# Mutations in a nanobody designed against a bacterial protein

The starting design was a nanobody (VHH) that lay across helices, strands and loops of its target, using all three CDRs and part of its framework. The target was a bacterial large polyvalent protein associated domain-containing protein, possibly a single domain of it.

Target sequence: MSADGKKKYKIRHAAQQVAQRVKEDYPQVKTEIDFETIEAGEDAYVWITVDTPDLIDDVRAAACNYAGDFWEAEDIFIVPRMR

Starting nanobody: QVQLVESGGGLVQAGGSLRLSCAASGFISPYQISYWYRQAPGKEREWVAAISSIRGATRYADSVKGRFTISRDNAKNTVYLQMNSLKPEDTAVYYCNVDDFNSYTEDERYWGQGTQVTVSA

The two are predicted to dock like this:
């Protein structure tokens, strides 16, 4: 597997983990991983659909903390996006 | 309603330093990511650096690692880019960008007007 393929695999895994951990905390949310609409310098989006507006800030905080773990540990930049 | 104003650009000789500032006004979420981008004439916009407001984690483009440092002063709501060992290829308009992750106002990133950096040989 090329070095580029190993990086893509790690990015996908990190995005899946962020999405999974958010759903473990908030089972009602829906998530979608997006590699296409990112800006330069970003590795992936995790789109999070929250039907309960009162929860959005709490979900955002959790998602940002989980994404931050991958940024600090592996230099993988997953960006949570709320909708 | 959020406004970003870049400053600190100018003309400097190669090997010199500049510090850019990006001051924000208006409402900004405590959960934001701030970016610096740059664009030279006739070239695509290039990402330079990012900093997280939550964790303070930073990330740099390979072309600037070791020479540029992004930082944030939360009390002043201001993001900085310290640029050292400047090279002519760093010549560009530098833009700051803030993503506050607010999905209810559309996926809005806020951009400044840019500040020109010119590095002479």
């Amino acid at each position: 597997m090329s070095a580029d393929g190993k990086k893509k695999y790690k990015i996908r895994h990190a995005a899946q983990q962020v999405a999974q951990r958010v759903k473990e905390d908030y089972p009602q949310v829906k998530t979608e991983i997006d590699f296409e609409t990112i800006e330069a310098g970003e590795d992936a989006y995790v789109w999070i659909t929250v039907d309960t507006p009162d929860l959005i800030d709490d979900v955002r905080a959790a998602a940002c903390n989980y994404a931050g773990d991958f940024w600090e540990a592996e230099d993988i930049f997953i960006v949570p996006r709320m909708r | 309603q959020v406004q970003l104003v870049e400053s600190g650009g100018g003309l400097v000789q190669a090997g010199g330093s500049l510090r850019l500032s990006c001051a924000a006004s208006g409402f900004i979420s405590p959960y934001q990511i701030s970016y610096w981008y740059r664009q030279a004439p006739g070239k695509e916009r290039e990402w330079v650096a990012a900093i997280s407001s939550i964790r303070g984690a930073t990330r740099y483009a390979d072309s600037v690692k070791g020479r540029f440092t992004i930082s944030r002063d939360n009390a002043k709501n201001t993001v900085y880019l310290q640029m050292n060992s400047l090279k002519p290829e760093d010549t560009a308009v530098y833009y700051c960008n803030v993503d506050d992750f607010n999905s209810y106002t559309e996926d809005e990133r806020y951009w400044g007007q840019g500040t020109q950096v010119t590095v002479s040989a």

Numbering runs sequentially along each chain rather than following an antibody scheme. CDR1 and CDR2 gathered around target W71 and F77, the framework met the target's E39–G41 loop segment, and CDR3 reached target R60 and R81–R83. All structures were computer models, and all effects on binding were predicted from them, not measured. Each variant was made from the incumbent, the best design up to that point.

## Y35D/S52P/D99W/S103T

Binder Y35 contacted target E42 and F77, S52 touched target W71, D99 paired with target R81, and S103 hydrogen-bonded to the target backbone at M82 and R83. The variant was predicted to underperform the starting design, which remained the incumbent. It could not be placed reliably on the target, so no contacts explained the loss.

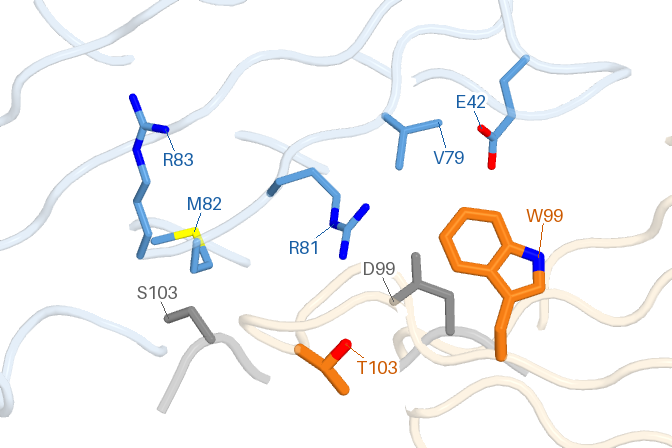
S103T and D99W near target E42, V79 and R81–R83, with old side chains gray, new ones orange and target residues blue. Dashes in these pictures mark polar contacts in a single prediction; the text follows the consensus of the predictions, so the two can differ.

## A57L

The small A57 of CDR2 touched only target W71. With leucine there, the binder was expected to bind far more avidly, and it became the incumbent. L57 reached target G68 and E72 as well as W71, while binder R55 gained hydrogen bonds to target N65 and the G68 backbone. The longer hydrophobic side chain probably covered helix surface that alanine had left open.

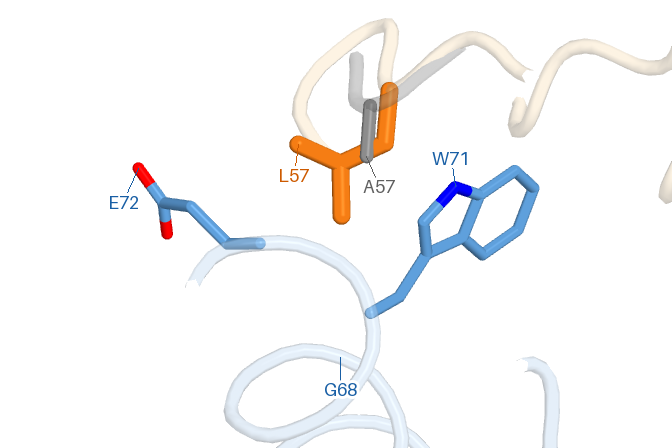
A57L beside target G68, W71 and E72.

## S103L/D107E

In the incumbent's CDR3, S103 grazed target R60, while D107 lay against target W47 and formed a salt bridge with target R81. Predicted affinity was about the same after these mutations, and neither was kept. L103 made only glancing contacts, and E107 retained target W47 but lost R81, suggesting that this salt bridge was dispensable here.

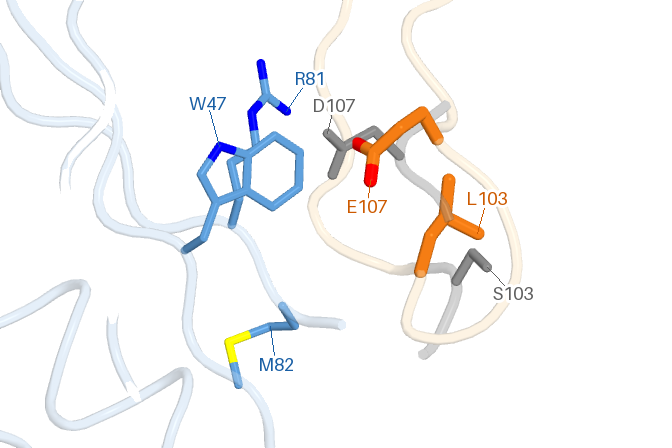
S103L and D107E with target W47, R81 and M82.

## D99L/Y104G

Binder D99 paired with target R81 but also sat near the like-charged target E42, and Y104 rested on target I56. The double mutant far outperformed the incumbent in predicted binding and replaced it. L99 lay against target R81, the G104 backbone hydrogen-bonded to target D57, and neighbouring CDR3 residues gained contacts with target D57 and R60. Leucine plausibly relieved charge repulsion while glycine let the loop settle, although this variant did not separate the two effects.

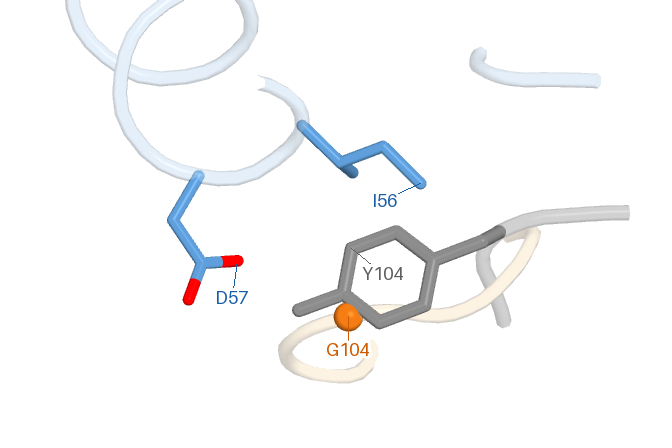
Y104G near target I56 and D57, with the old binder superposed on the new pose.

## F101Y/S103P/G104F/T105S

In CDR3, F101 touched target R60 and V79, S103 and G104 hydrogen-bonded to target D57, and the T105 backbone bonded to target R60. The variant was expected to bind more avidly than the incumbent, and all four mutations were carried forward. Y101 contacted target I56, R60 and M82, whereas the other three held no lasting contact. Binder S29 and D100 gained a hydrogen bond and a salt bridge, respectively, to target R60. The benefit may have come from rearranging the loop as a whole.

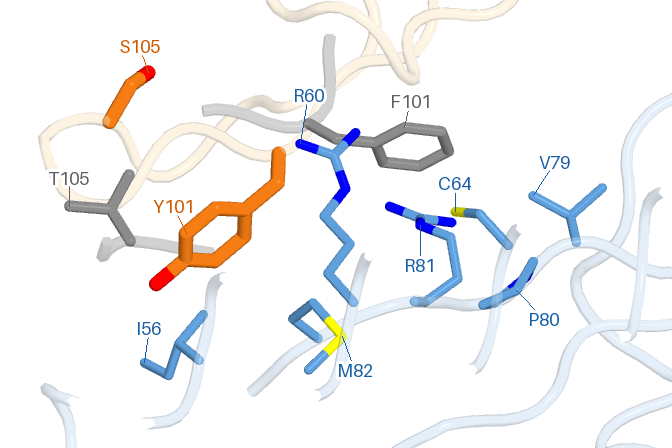
F101Y and T105S with target I56, R60, C64 and V79–M82.

## Q32Y/L57N/Y101F/R109T

Binder Q32 grazed target R60, L57 covered the target helix around W71, and Y101 met target I56, R60 and M82. Binder R109 touched target E39, paired with E42 and hydrogen-bonded to Y45. Predicted affinity fell sharply relative to the incumbent. N57 kept only target W71, F101 shifted toward target C64 and V79, and Y32 and T109 had no stable partners. The losses at 57 and 109 were plausible causes, though neither was isolated.

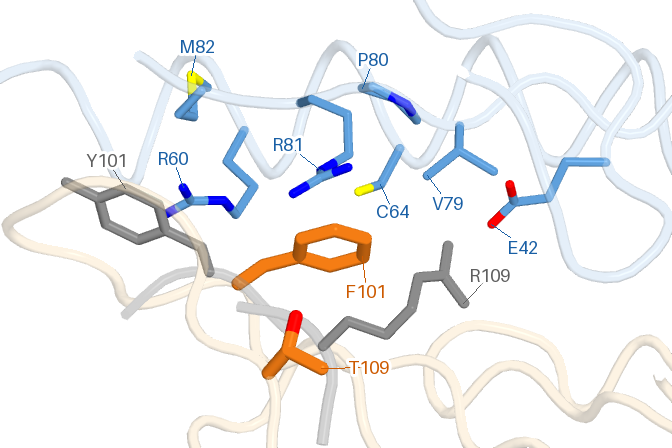
Y101F and R109T with target E42, R60, C64 and V79–M82.

## Y35S

Y35 of CDR1 hydrogen-bonded to target E42 and lay against both E42 and F77. The serine variant underperformed the incumbent in modelled binding. S35 made no persistent contact, presumably because it retained a hydroxyl but lacked the ring's reach and surface.

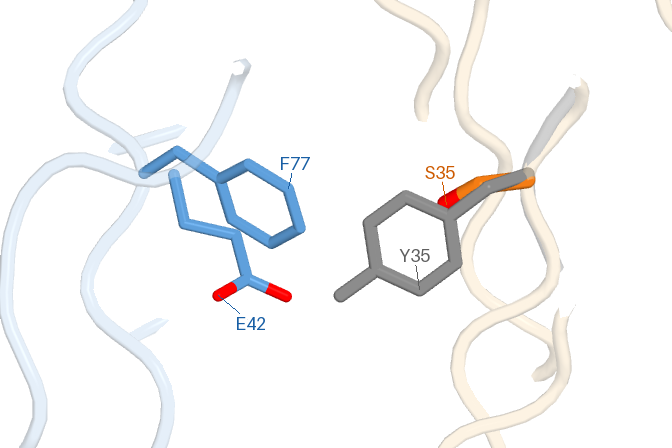
Y35S beside target E42 and F77.

## Y35D

The same tyrosine, spanning target E42 and F77, was changed to aspartate. This binder was expected to bind far less avidly than the incumbent. D35 only brushed target F77, and binder S29 and D100 lost their links to target R60. Besides removing the ring, the mutation put a negative charge near target E42, which may explain why it cost more than serine.

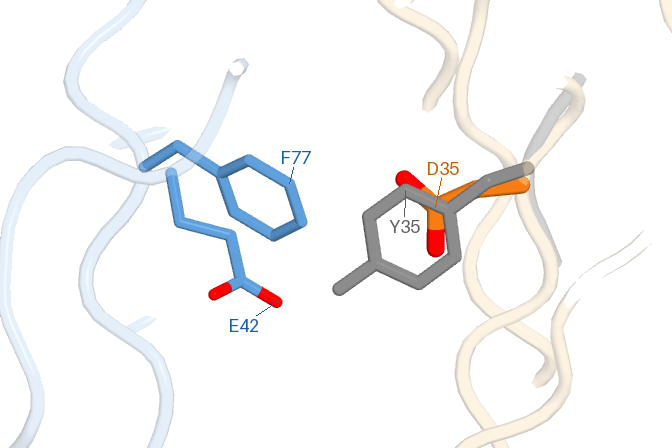
Y35D beside target E42 and F77.

## S29T

S29 of CDR1 hydrogen-bonded to target R60. Computed affinity was essentially maintained with threonine, and the incumbent stayed. T29 made the same bond, and its extra methyl group apparently added little.

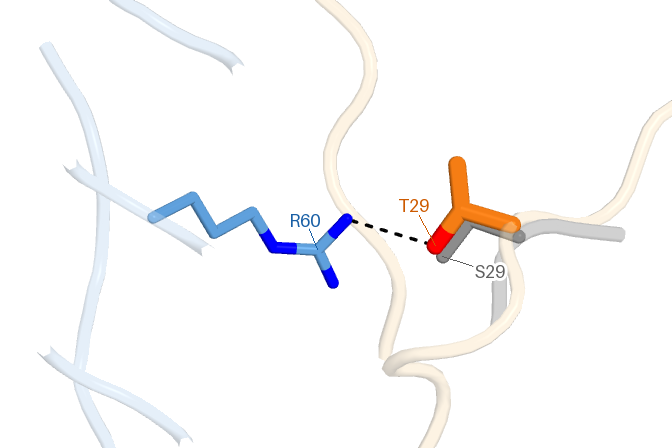
S29T beside target R60.

## L99D

This mutation restored the original aspartate where binder L99 lay against target R81. The revertant was predicted to underperform the incumbent by a wide margin. D99 regained its salt bridge to target R81 but again sat near target E42, and binder R109 lost its hydrogen bond to target Y45. This isolated the value of leucine: repulsion and the cost of desolvating a carboxylate probably outweighed the ion pair.

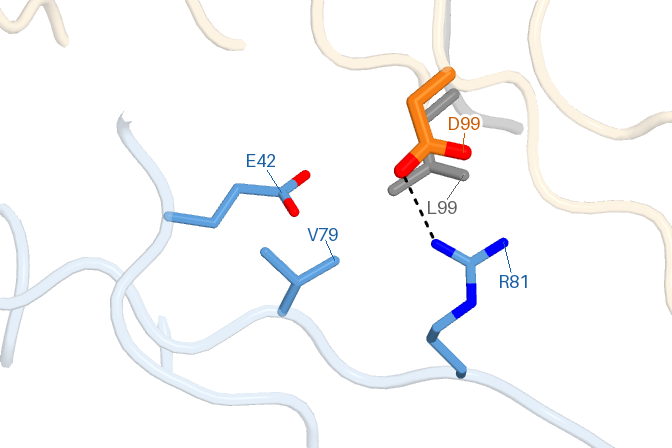
L99D with target E42, V79 and R81.

## R109H

R109 of CDR3 engaged target E39, E42 and Y45, despite lying near the positive target R81. With histidine, the binder was expected to bind less avidly than the incumbent. H109 only skimmed target E42, Y45 and R81. A shorter, mostly neutral side chain seemed unable to replace the salt bridge and hydrogen bond.

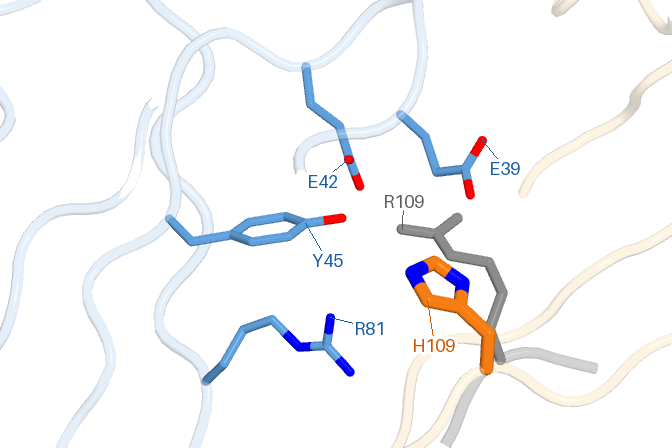
R109H among target E39, E42, Y45 and R81.

## I33P/R109K

I33 of CDR1 touched target F77 and V79, while binder R109 engaged target E39, E42 and Y45. Against the incumbent, predicted affinity dropped steeply. K109 preserved the bonds to target E42 and Y45 but lost E39, and P33 kept only target F77. Proline may have distorted the binder backbone, but its share of the loss could not be separated from lysine's.

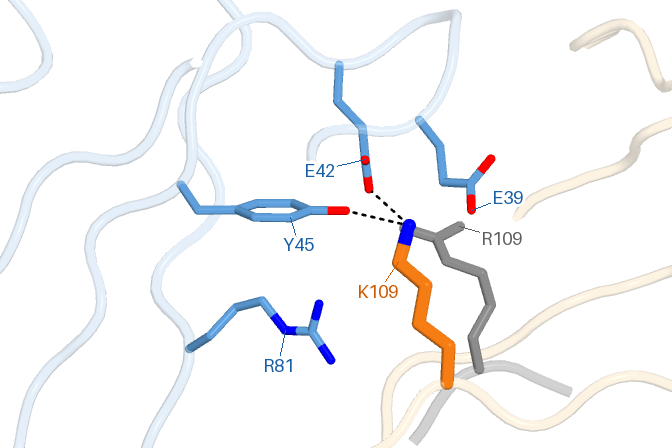
R109K among target E39, E42, Y45 and R81.

## S29Y/L57V/R59K/D100E

Binder S29 and D100 both held target R60, and L57 covered target G68, W71 and E72. R59 of CDR2 formed salt bridges with target D43 and D75, bonded to the target backbone and lay on W71 and F77. The variant fell far short of the incumbent in predicted binding. Y29 and E100 lost hold of the target, V57 no longer reached target G68, and K59 retained only target D75 and F77. Lysine probably could not reproduce arginine's spread of hydrogen bonds, though any of the mutations could have contributed.

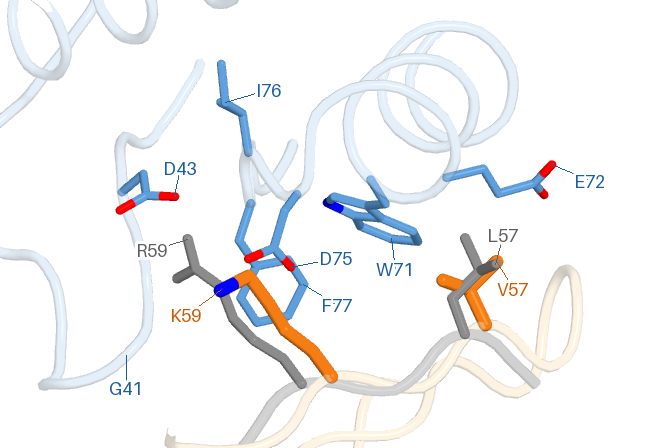
R59K and L57V with target G41, D43, W71, E72 and D75–F77.

## R109Y

Tyrosine replaced the binder arginine that touched target E39 and bonded to E42 and Y45. The variant was expected to bind less avidly than the incumbent. Y109 hydrogen-bonded to target E42 and Y45 and leaned on R81, suggesting that neutral hydrogen bonds did not fully substitute for the salt bridge.

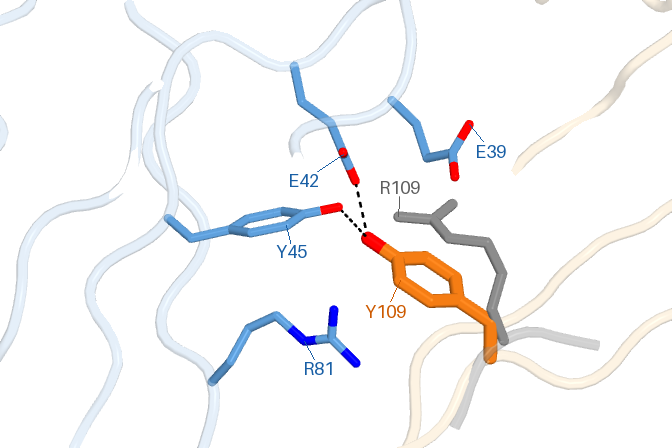
R109Y among target E39, E42, Y45 and R81.

## S52N/L57N/Y101F/R109T

Binder S52 and L57 both touched target W71, Y101 met target I56, R60 and M82, and R109 paired with target E42. Computed affinity decreased greatly from the incumbent's. Both asparagines touched target W71, but N57 missed target G68 and E72, F101 settled on target R60 and V79, and T109 disengaged. The earlier variant sharing L57N/Y101F/R109T fared similarly, pointing to that trio without singling out a member.

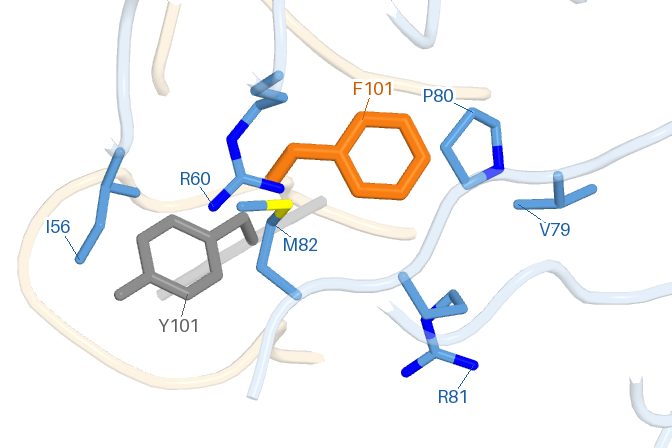
Y101F with target I56, R60 and V79–M82.

## I51R/R59P

In CDR2, I51 grazed target W71, while R59 bonded to target G41, D43 and D75. The variant underperformed the incumbent in modelled binding. The binder shifted on the target, R51 found no stable partner, and P59 kept only the contacts with target W71 and F77. Loss of arginine's polar network at 59 was a likely contributor.

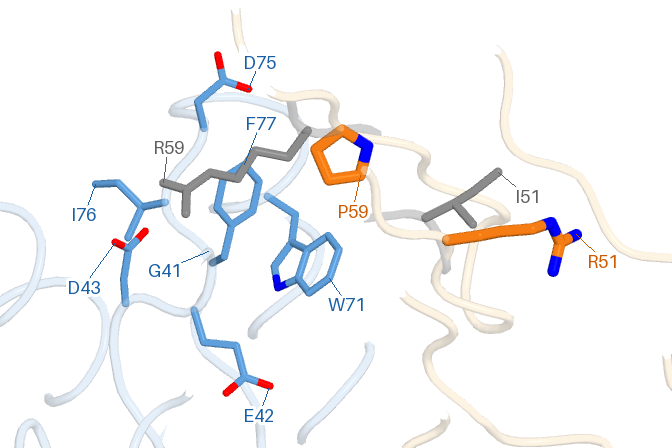
R59P and I51R with target G41–D43, W71 and D75–F77.

## N102P

N102 of CDR3 had no lasting contact with the target. Predicted affinity increased with proline, and this variant became the incumbent. P102 itself only brushed target I56, but binder I54 and Y101 gained contact with target C64, and Y101 hydrogen-bonded to the target P80 backbone. Some CDR1 contacts were lost. Proline may have acted indirectly, by holding the loop in a favorable shape.

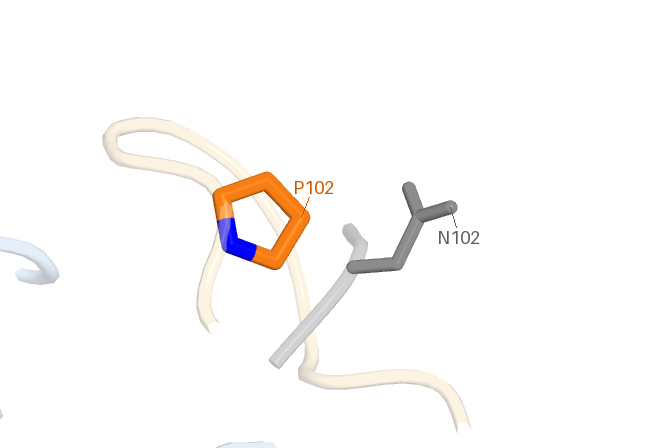
N102P with the old binder superposed on the new pose and no target residue near enough to draw.

## The resulting design

The best design overall carried A57L/D99L/F101Y/N102P/S103P/Y104F/T105S. It was predicted to bind far better than the start, and its interface was modelled with confidence.

Final nanobody: QVQLVESGGGLVQAGGSLRLSCAASGFISPYQISYWYRQAPGKEREWVAAISSIRGLTRYADSVKGRFTISRDNAKNTVYLQMNSLKPEDTAVYYCNVLDYPPFSEDERYWGQGTQVTVSA

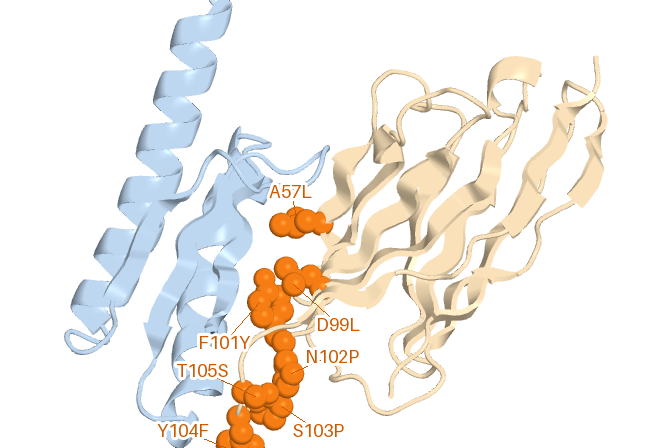
The final complex, with the target pale blue, the binder pale orange and side chains that differ from the start as orange spheres.

## What the predictions favored

Around the target's aromatic W71 and F77, the predictions favored side chains with enough reach to cover the surface: leucine at binder position 57 and tyrosine at 35. Binder I33 and R59 also seemed worth preserving, the arginine pairing with target D43 and D75, although both were replaced only alongside other mutations.

Near target E42 and R81, the preferred binder residues were a neutral leucine at 99 and an arginine at 109. Further along CDR3, proline was favored at 102, beside a Y101 that contacted target R60, C64, P80 and M82 but was never tested alone.

The clearest things to avoid were aspartate at binder positions 35 or 99, both near target E42, a small residue at 35, and histidine or tyrosine in place of R109. On this surface of mixed charges, a salt bridge was not enough to improve predicted binding when it also brought like charges together.